Mutating a minibinder against a Chitinophaga copper homeostasis protein

The target is the copper homeostasis protein (lipoprotein) from Chitinophaga.

Target sequence: MKQLTLVTVALLITISYSCNQSAKKSGTANTTETATEQYITYSGTLPCADCSGILTKLTITSPDSIVHHFKMTETYQGLNNKGDQDFNSEGIYLITKGSVNDPNAIIITLNPDKDKNLQRYYQKISEDELRMLDMDQKAIPSNLNYSLKKQ

Starting minibinder sequence: QEEEERRRRARRLLAELRRRIEQLQQQGASEEEVEELYEKYRYLSPQYSSPLYPKSFFKKLFA

Predicted structure:
């Protein structure tokens, strides 16, 4: 059997069927106001080699919350001289302290429970700034902007 | 310079991947196959926009 147990659960249609679309319009709006949850949104335009930029909005629950959840929208601007193309994703995140190069670095990992290709890494530079890391969780050596700023 | 050559190669590989996705969509390939390629594209695109050395990544682009 494959080692994709979580994928099998996702293929049961439960995820695509009910969670994303049907609940949010009728009754759930009131629930978000009464909850003690806090959300933080960071945004920025990341480099794009074959488009004008990737407008990225990352919204996470507060690290102090019991649930570590994220939502992300990536807008590829002017792809092939066409209009914008949006991609949405959501899942859980993990926050850890310490990397090989910096014991005080605070690392946010998106989708820690999924395949490496779906994971994203950010260093929390301050309360107001996240910086994208590469697939090895290291700083991207570049003069270009890889930071998301708190809205 | 070495950095500039890597950036040019990265741009060409990303454009090739984007073109393959569009070709598959026009040919009616399954949405699952197309989505897998889009996930690879989104994973690589911002990293490849910097002067990274993707020598170890070439297999990930076409694997």
């Amino acid at each position: 059997m494959k080692q994709l147990t979580l994928v099998t659960v996702a293929l049961l249609i439960t995820i695509s069927y009910s969670c994303n679309q049907s609940a949010k319009k009728s009754g759930t709006a009131n629930t978000t106001e009464t909850a003690t949850e806090q959300y933080i949104t960071y945004s920025g335009t990341l480099p794009c080699a074959d488009c004008s930029g990737i407008l990225t909005k990352l919204t996470i629950t507060s690290p102090d919350s019991i649930v570590h959840h994220f939502k992300m929208t990536e807008t590829y601007q002017g792809l092939n001289n066409k209009g914008d193309q949006d991609f949405n994703s959501e899942g859980i995140y993990l926050i850890t302290k310490g990397s090989v190069n910096d014991p005080n670095a605070i690392i946010i990992t998106l989708n820690p429970d999924k395949d490496k290709n779906l994971q994203r890494y950010y260093q929390k530079i301050s309360e107001d700034e996240l910086r994208m890391l590469d697939m090895d969780q290291k700083a991207i050596p570049s003069n270009l902007n890889y930071s998301l700023k708190k809205q | 310079q070495e950095e500039e050559e890597r950036r040019r190669r990265a741009r060409r590989l990303l454009a090739e991947l984007r073109r393959r996705i569009e070709q598959l969509q026009q040919q009616g390939a399954s949405e699952e196959e197309v989505e897998e390629l889009y996930e690879k594209y989104r994973y690589l695109s911002p990293q490849y926009s910097s002067p990274l050395y993707p020598k170890s990544f070439f297999k990930k682009l076409f694997a």

All structures and binding effects described here are computed, and none is measured.

The first mutant, R42I/Y43F/P46Y, is predicted to bind worse than the starting design, which serves as the reference until a mutant improves on it. The mutations make the binder's second helix more hydrophobic, but neither design can be placed reliably on the target, so contacts cannot explain the result.

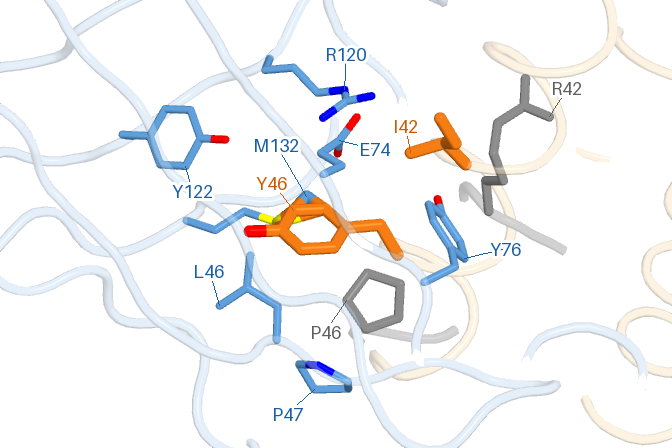
P46Y and R42I near target E74, Y76 and R120, with old side chains gray, new ones orange and target residues blue. Only one of the repeated predictions is pictured each time, with dashes for its possible hydrogen bonds; the text counts only contacts that most of the models share.

S45Q/P46L/L52Q is predicted to boost binding and becomes the reference. The binder now takes a defined position. Its Q45 lies against target C48, I54 and Y76 and hydrogen bonds to target D50 and the A49 backbone. Binder L46 rests on target R120 and M132, while Q52 grazes target D134. Removing proline may also steady the helix, but the three effects cannot be separated.

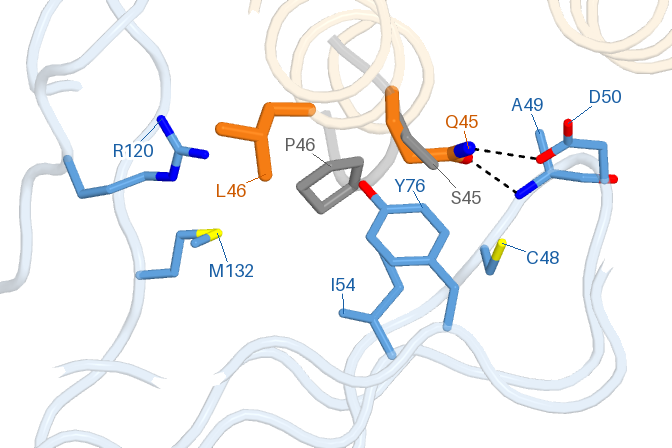
S45Q and P46L with target A49, D50, Y76, R120 and M132.

E2S/Y48F is predicted to be advantageous, and both mutations are carried forward. Position 2 makes no lasting contact before or after, and F48 gives up the tyrosine's contact with target A49. The benefit may be indirect, since binder L14, Y38 and S49 now reach target D50, Q85 and I140, respectively.

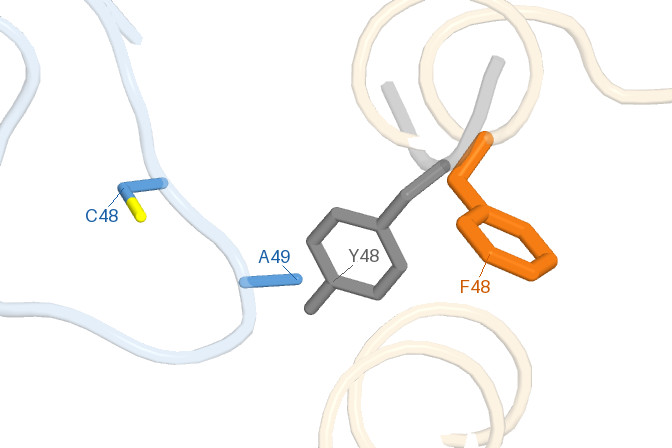
Y48F beside target C48 and A49.

E3P/R11M/E39R is predicted to diminish binding, so the reference stays. P3 loses a faint contact, M11 keeps target A49 but loses D50, and residue 39 moves from target L118 to N117. The binder shifts, breaking the salt bridge from its R42 to target E74. That break and the removal of a positive charge beside D50 are plausible costs.

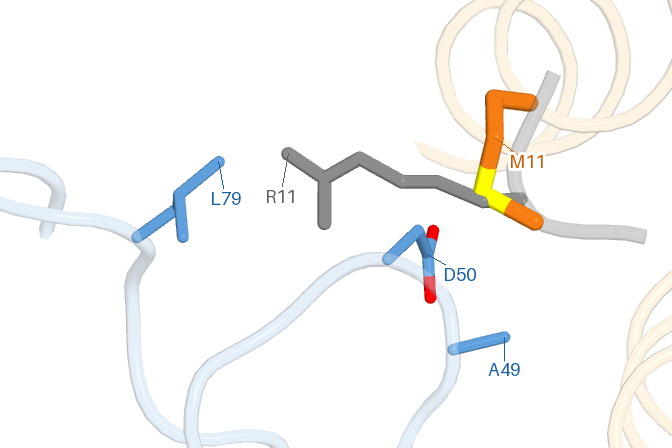
R11M near target A49, D50 and L79.

With R7Y/S49D, the binder is predicted to bind worse. Y7 loses the arginine's contact with target L144. D49 keeps a hydrogen bond to target Y146 and trades target I140 for L144, placing a charge among largely nonpolar neighbors, which may be unfavorable. The binder also moves, taking its R42 off target Y76 and F87.

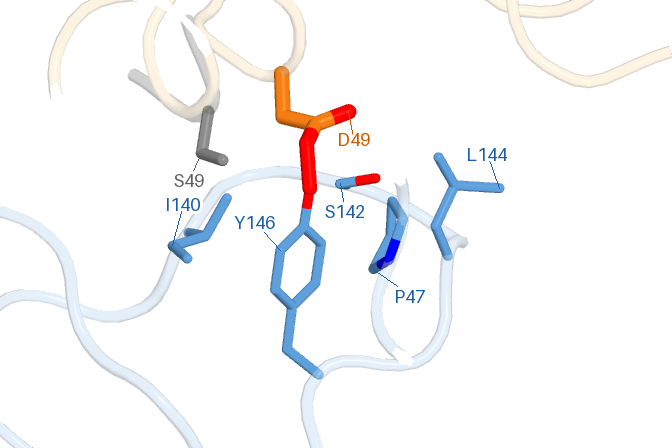
S49D among target I140, L144 and Y146.

P51G/F57Y is predicted to stabilize the complex greatly and becomes the reference. Neither new residue holds a contact with the target, and the proline's contact with target P141 disappears. Yet the binder resettles: its Q45 lies against target A49, and its S49 leaves target I140, meets C48 and makes a backbone hydrogen bond with Y146. A flexible glycine in the loop might allow this fit, although Y57 may contribute too.

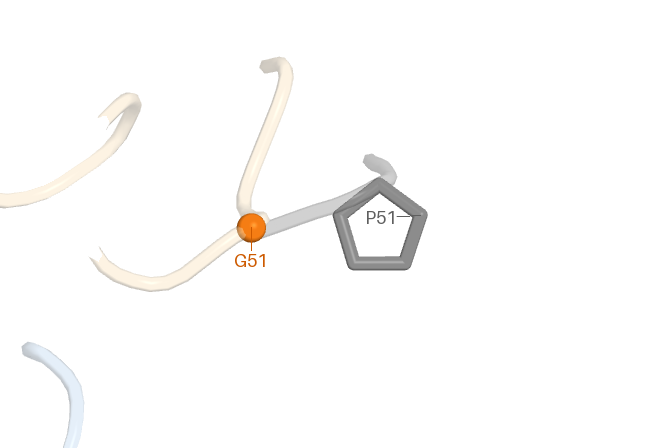
P51G, with the old binder laid onto the new pose and no target residue near enough to draw.

E39M/Q45R is predicted to be damaging. M39 only brushes target N117 and L118, where glutamate sat against L118. R45 touches target D50 and Y76 but lacks the glutamine's hydrogen bonds to Y76 and the A49 backbone, and binder Y41 no longer rests on D50 and Y76. A complementary charge apparently does not make up for these losses.

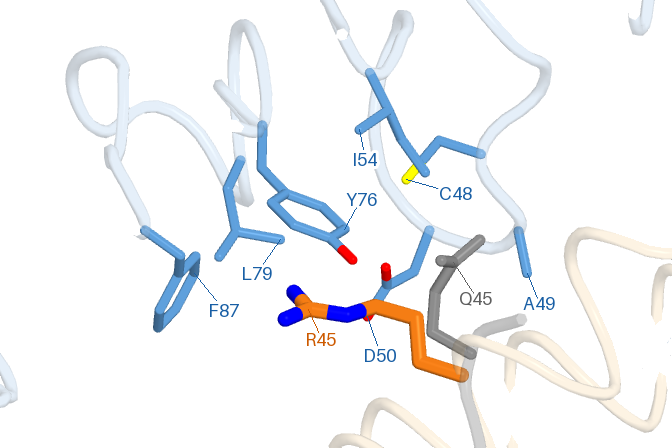
Q45R near target A49, D50 and Y76.

R18H/E22L/E39A is predicted to be tolerated, with binding about unchanged, and is not kept. H18 retains target L79 but loses the salt bridge to D50. L22 skims target Q85, and A39 loosens the contact with target L118. As the binder shifts, its E35 gains a salt bridge to target K114 and reaches L118, which may offset the losses.

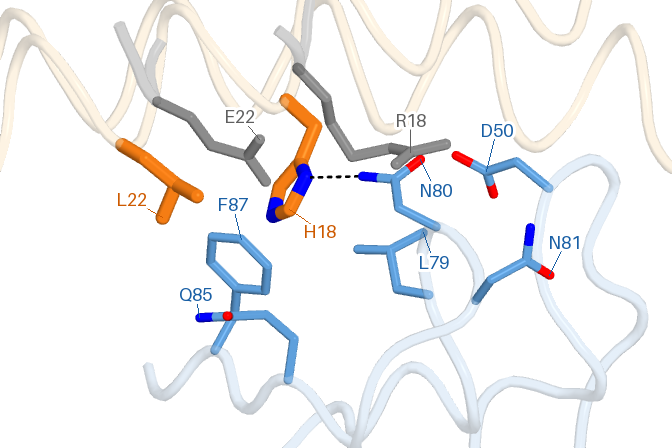
R18H and E22L with target D50, L79 and Q85.

R18H/Q45D/S49Y is predicted to bind far worse. H18 again loses the salt bridge, but it was tolerated in the previous combination, so suspicion falls on the other mutations. D45 keeps the bond to the backbone of target A49 while bringing a negative charge close to target D50. The bulky Y49 touches target P47 and L144 but loses C48 and the backbone hydrogen bond with Y146.

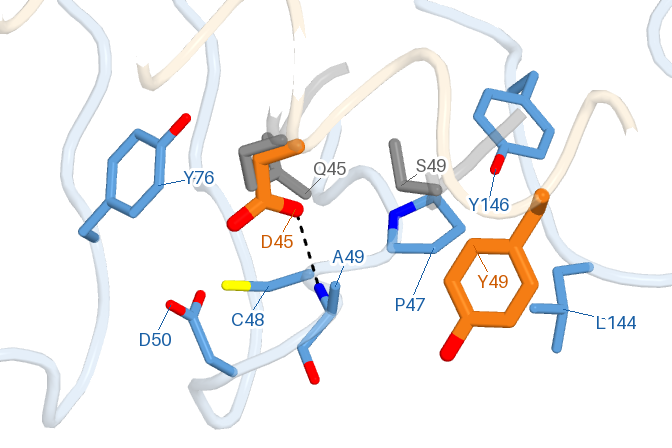
Q45D and S49Y with target P47, A49, D50 and Y146.

R42A/S49T is predicted to destabilize the complex severely. T49 preserves the serine's contacts and adds target A49. Alanine at 42, however, gives up both the salt bridge to target E74 and the packing against target Y76 and F87. This makes it the likelier cause, since arginine offers a charged tip for the acid and a long stem for the rings.

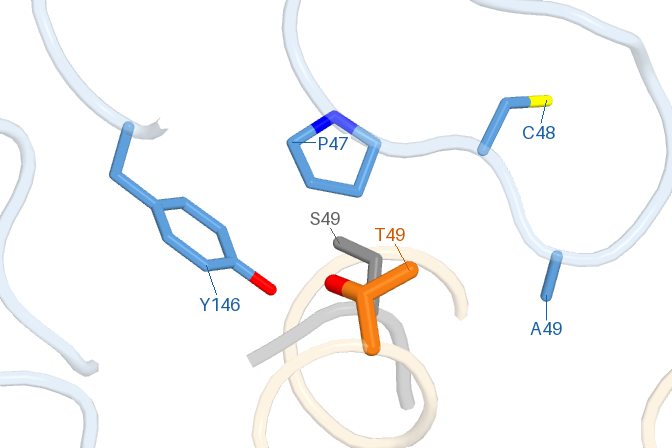
S49T beside target P47, C48, A49 and Y146.

R18S/Q45I is predicted to diminish binding sharply, and the binder no longer has a reliable placement. New contacts therefore cannot be read. By inference, serine cannot replace the salt bridge from R18 to target D50, nor can isoleucine supply the hydrogen bonds of Q45.

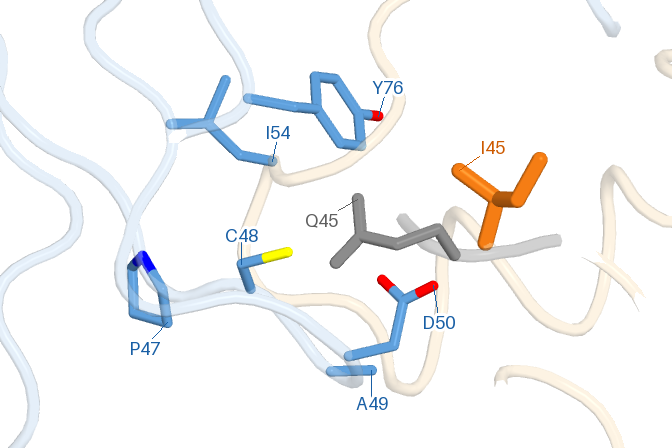
Q45I laid onto the earlier design's pose, near target C48, A49, D50 and Y76.

R42Y/Q52K is predicted to be highly damaging. In a shifted complex, Y42 lies on target R120 and M132, having left E74, Y76 and F87. K52 only grazes target D134 and loses the hydrogen bonds to target D136 and the M135 backbone. Either loss could matter, and the nearby acids do not give the lysine a salt bridge.

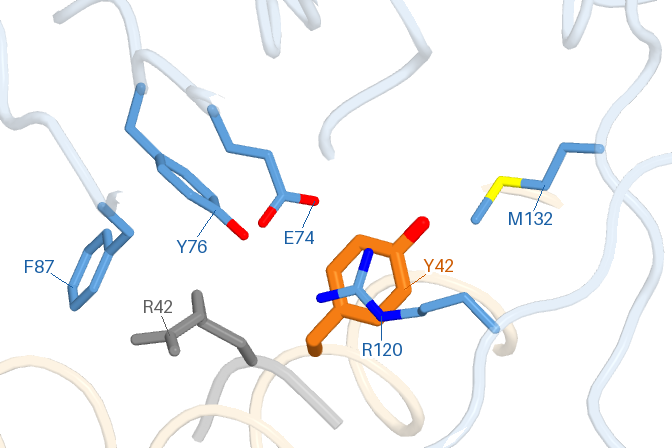
R42Y among target E74, Y76, F87, R120 and M132.

R42Q/Y43Q is predicted to bind much worse. Q42 hydrogen bonds to target E74 and Y76, but the salt bridge and the F87 contact are gone. Q43 keeps target M135 and bonds to the N117 backbone, yet loses the ring's packing against K116 and N117. Neutral hydrogen bonds seem a poor exchange here for charge pairing and aromatic surface.

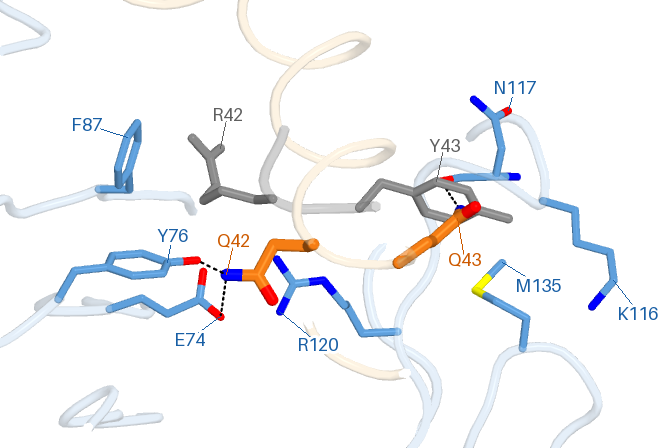
R42Q and Y43Q with target E74, Y76, K116, N117 and M135.

L14I/E39D is predicted to destabilize the complex strongly. I14 touches target A49 and D50 as leucine did, while the shorter D39 loses target L118. Alanine at 39 was tolerated in another combination, so length alone is an unconvincing explanation. Binder Y43, Q47 and S49 also lose target K116, M135 and C48, respectively, suggesting a wider disturbance.

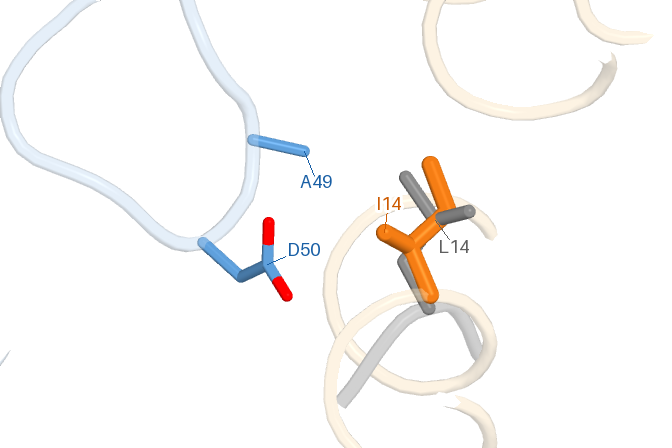
L14I beside target A49 and D50, with the old binder laid onto the new pose.

Y38F/S50T is predicted to diminish binding greatly. F38 still meets target F87, and T50 still meets target D134 and I140, so the local contacts do not explain the drop. Elsewhere, binder R42, Y43 and S49 lose target Y76, K116 and C48, respectively. Even removing a hydroxyl and adding a methyl may unsettle neighboring residues.

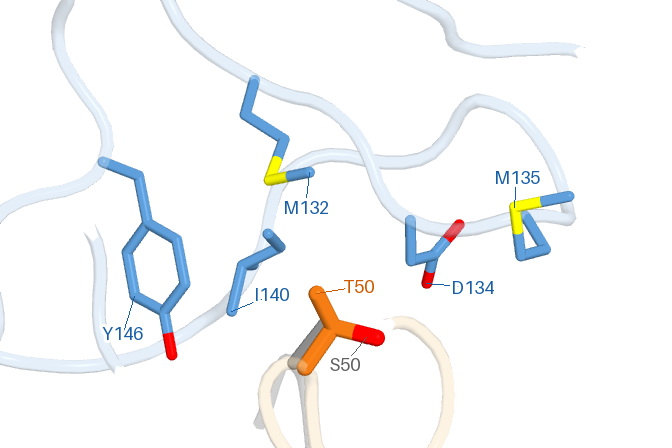
S50T near target D134 and I140.

Q45S/Q47E/Q52L is predicted to be very damaging. E47 keeps the contact with target M135. S45 retains only its packing against target Y76, and L52 only that against target D134. The hydrogen bonds lost at both positions are the most plausible cause.

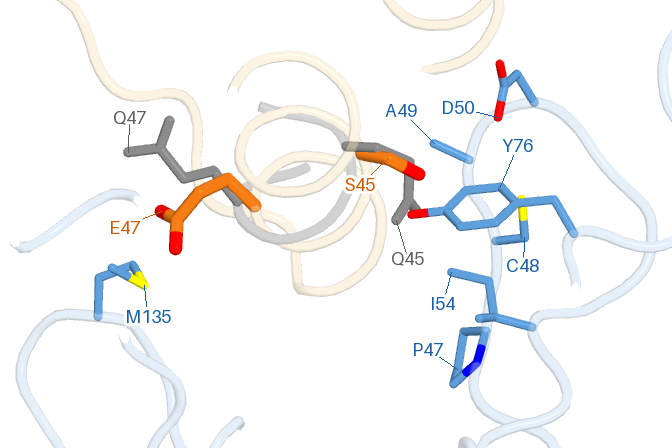
Q45S and Q47E with target A49, Y76 and M135.

Y41H/Q45M is predicted to bind far worse. H41 loses the tyrosine's hydrogen bond to target D50 and its packing against D50 and Y76. M45 occupies much the same site as glutamine, against target C48, A49, D50 and Y76, but makes no hydrogen bonds. Filling that space may not be enough, though the loss at 41 could also account for the result.

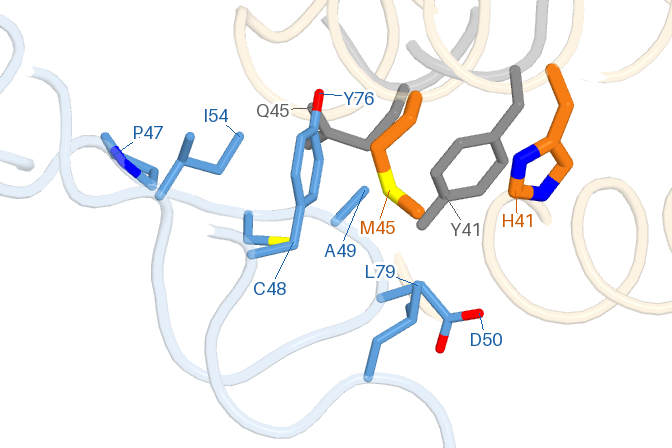
Q45M and Y41H near target C48, A49, D50 and Y76.

The best design overall is the reference reached with P51G/F57Y. It carries E2S/S45Q/P46L/Y48F/P51G/L52Q/F57Y, has a confidently modelled interface and is predicted to bind far better than the start.

Final sequence: QSEEERRRRARRLLAELRRRIEQLQQQGASEEEVEELYEKYRYLQLQFSSGQYPKSYFKKLFA

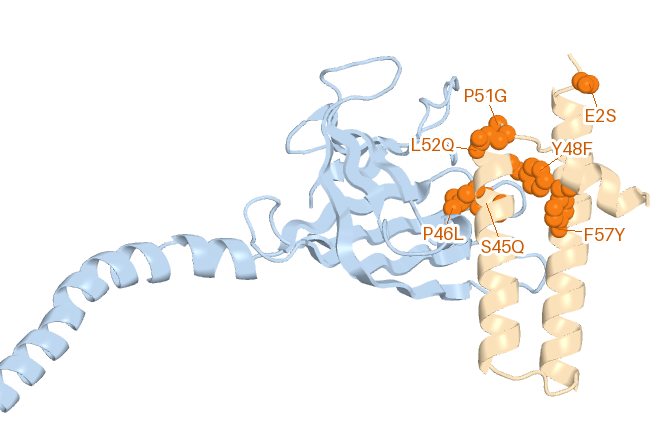
The whole final complex, with the target pale blue, the binder pale orange and side chains that differ from the start as orange spheres.

For this target, the predictions favor an interface carried by the binder's second helix. Position 45 suits glutamine, whose neutral amide bonds to target Y76 and the A49 backbone. Position 42 suits arginine, which pairs with target E74 and lies on Y76 and F87. Around them, the models favor tyrosine at 41 for target D50 and Y76, tyrosine at 43 for target K116, N117 and M135, leucine at 46 for target R120, M132 and M135, and a small serine at 49 for target P47, C48 and Y146. In the following loop, they favor glycine at 51, tried only together with Y57, and glutamine at 52 for target D134, M135 and D136. From the first helix, binder R11, L14 and R18 surround target D50, although the R18 salt bridge appears replaceable.

The predictions argue against an acid at 45 facing target D50, charge or bulk at 49, and replacing R42, Q45 or Q52. Even conservative pairs such as L14I/E39D and Y38F/S50T are predicted to be costly. Because every mutant combines mutations, each preference at a single position remains an inference.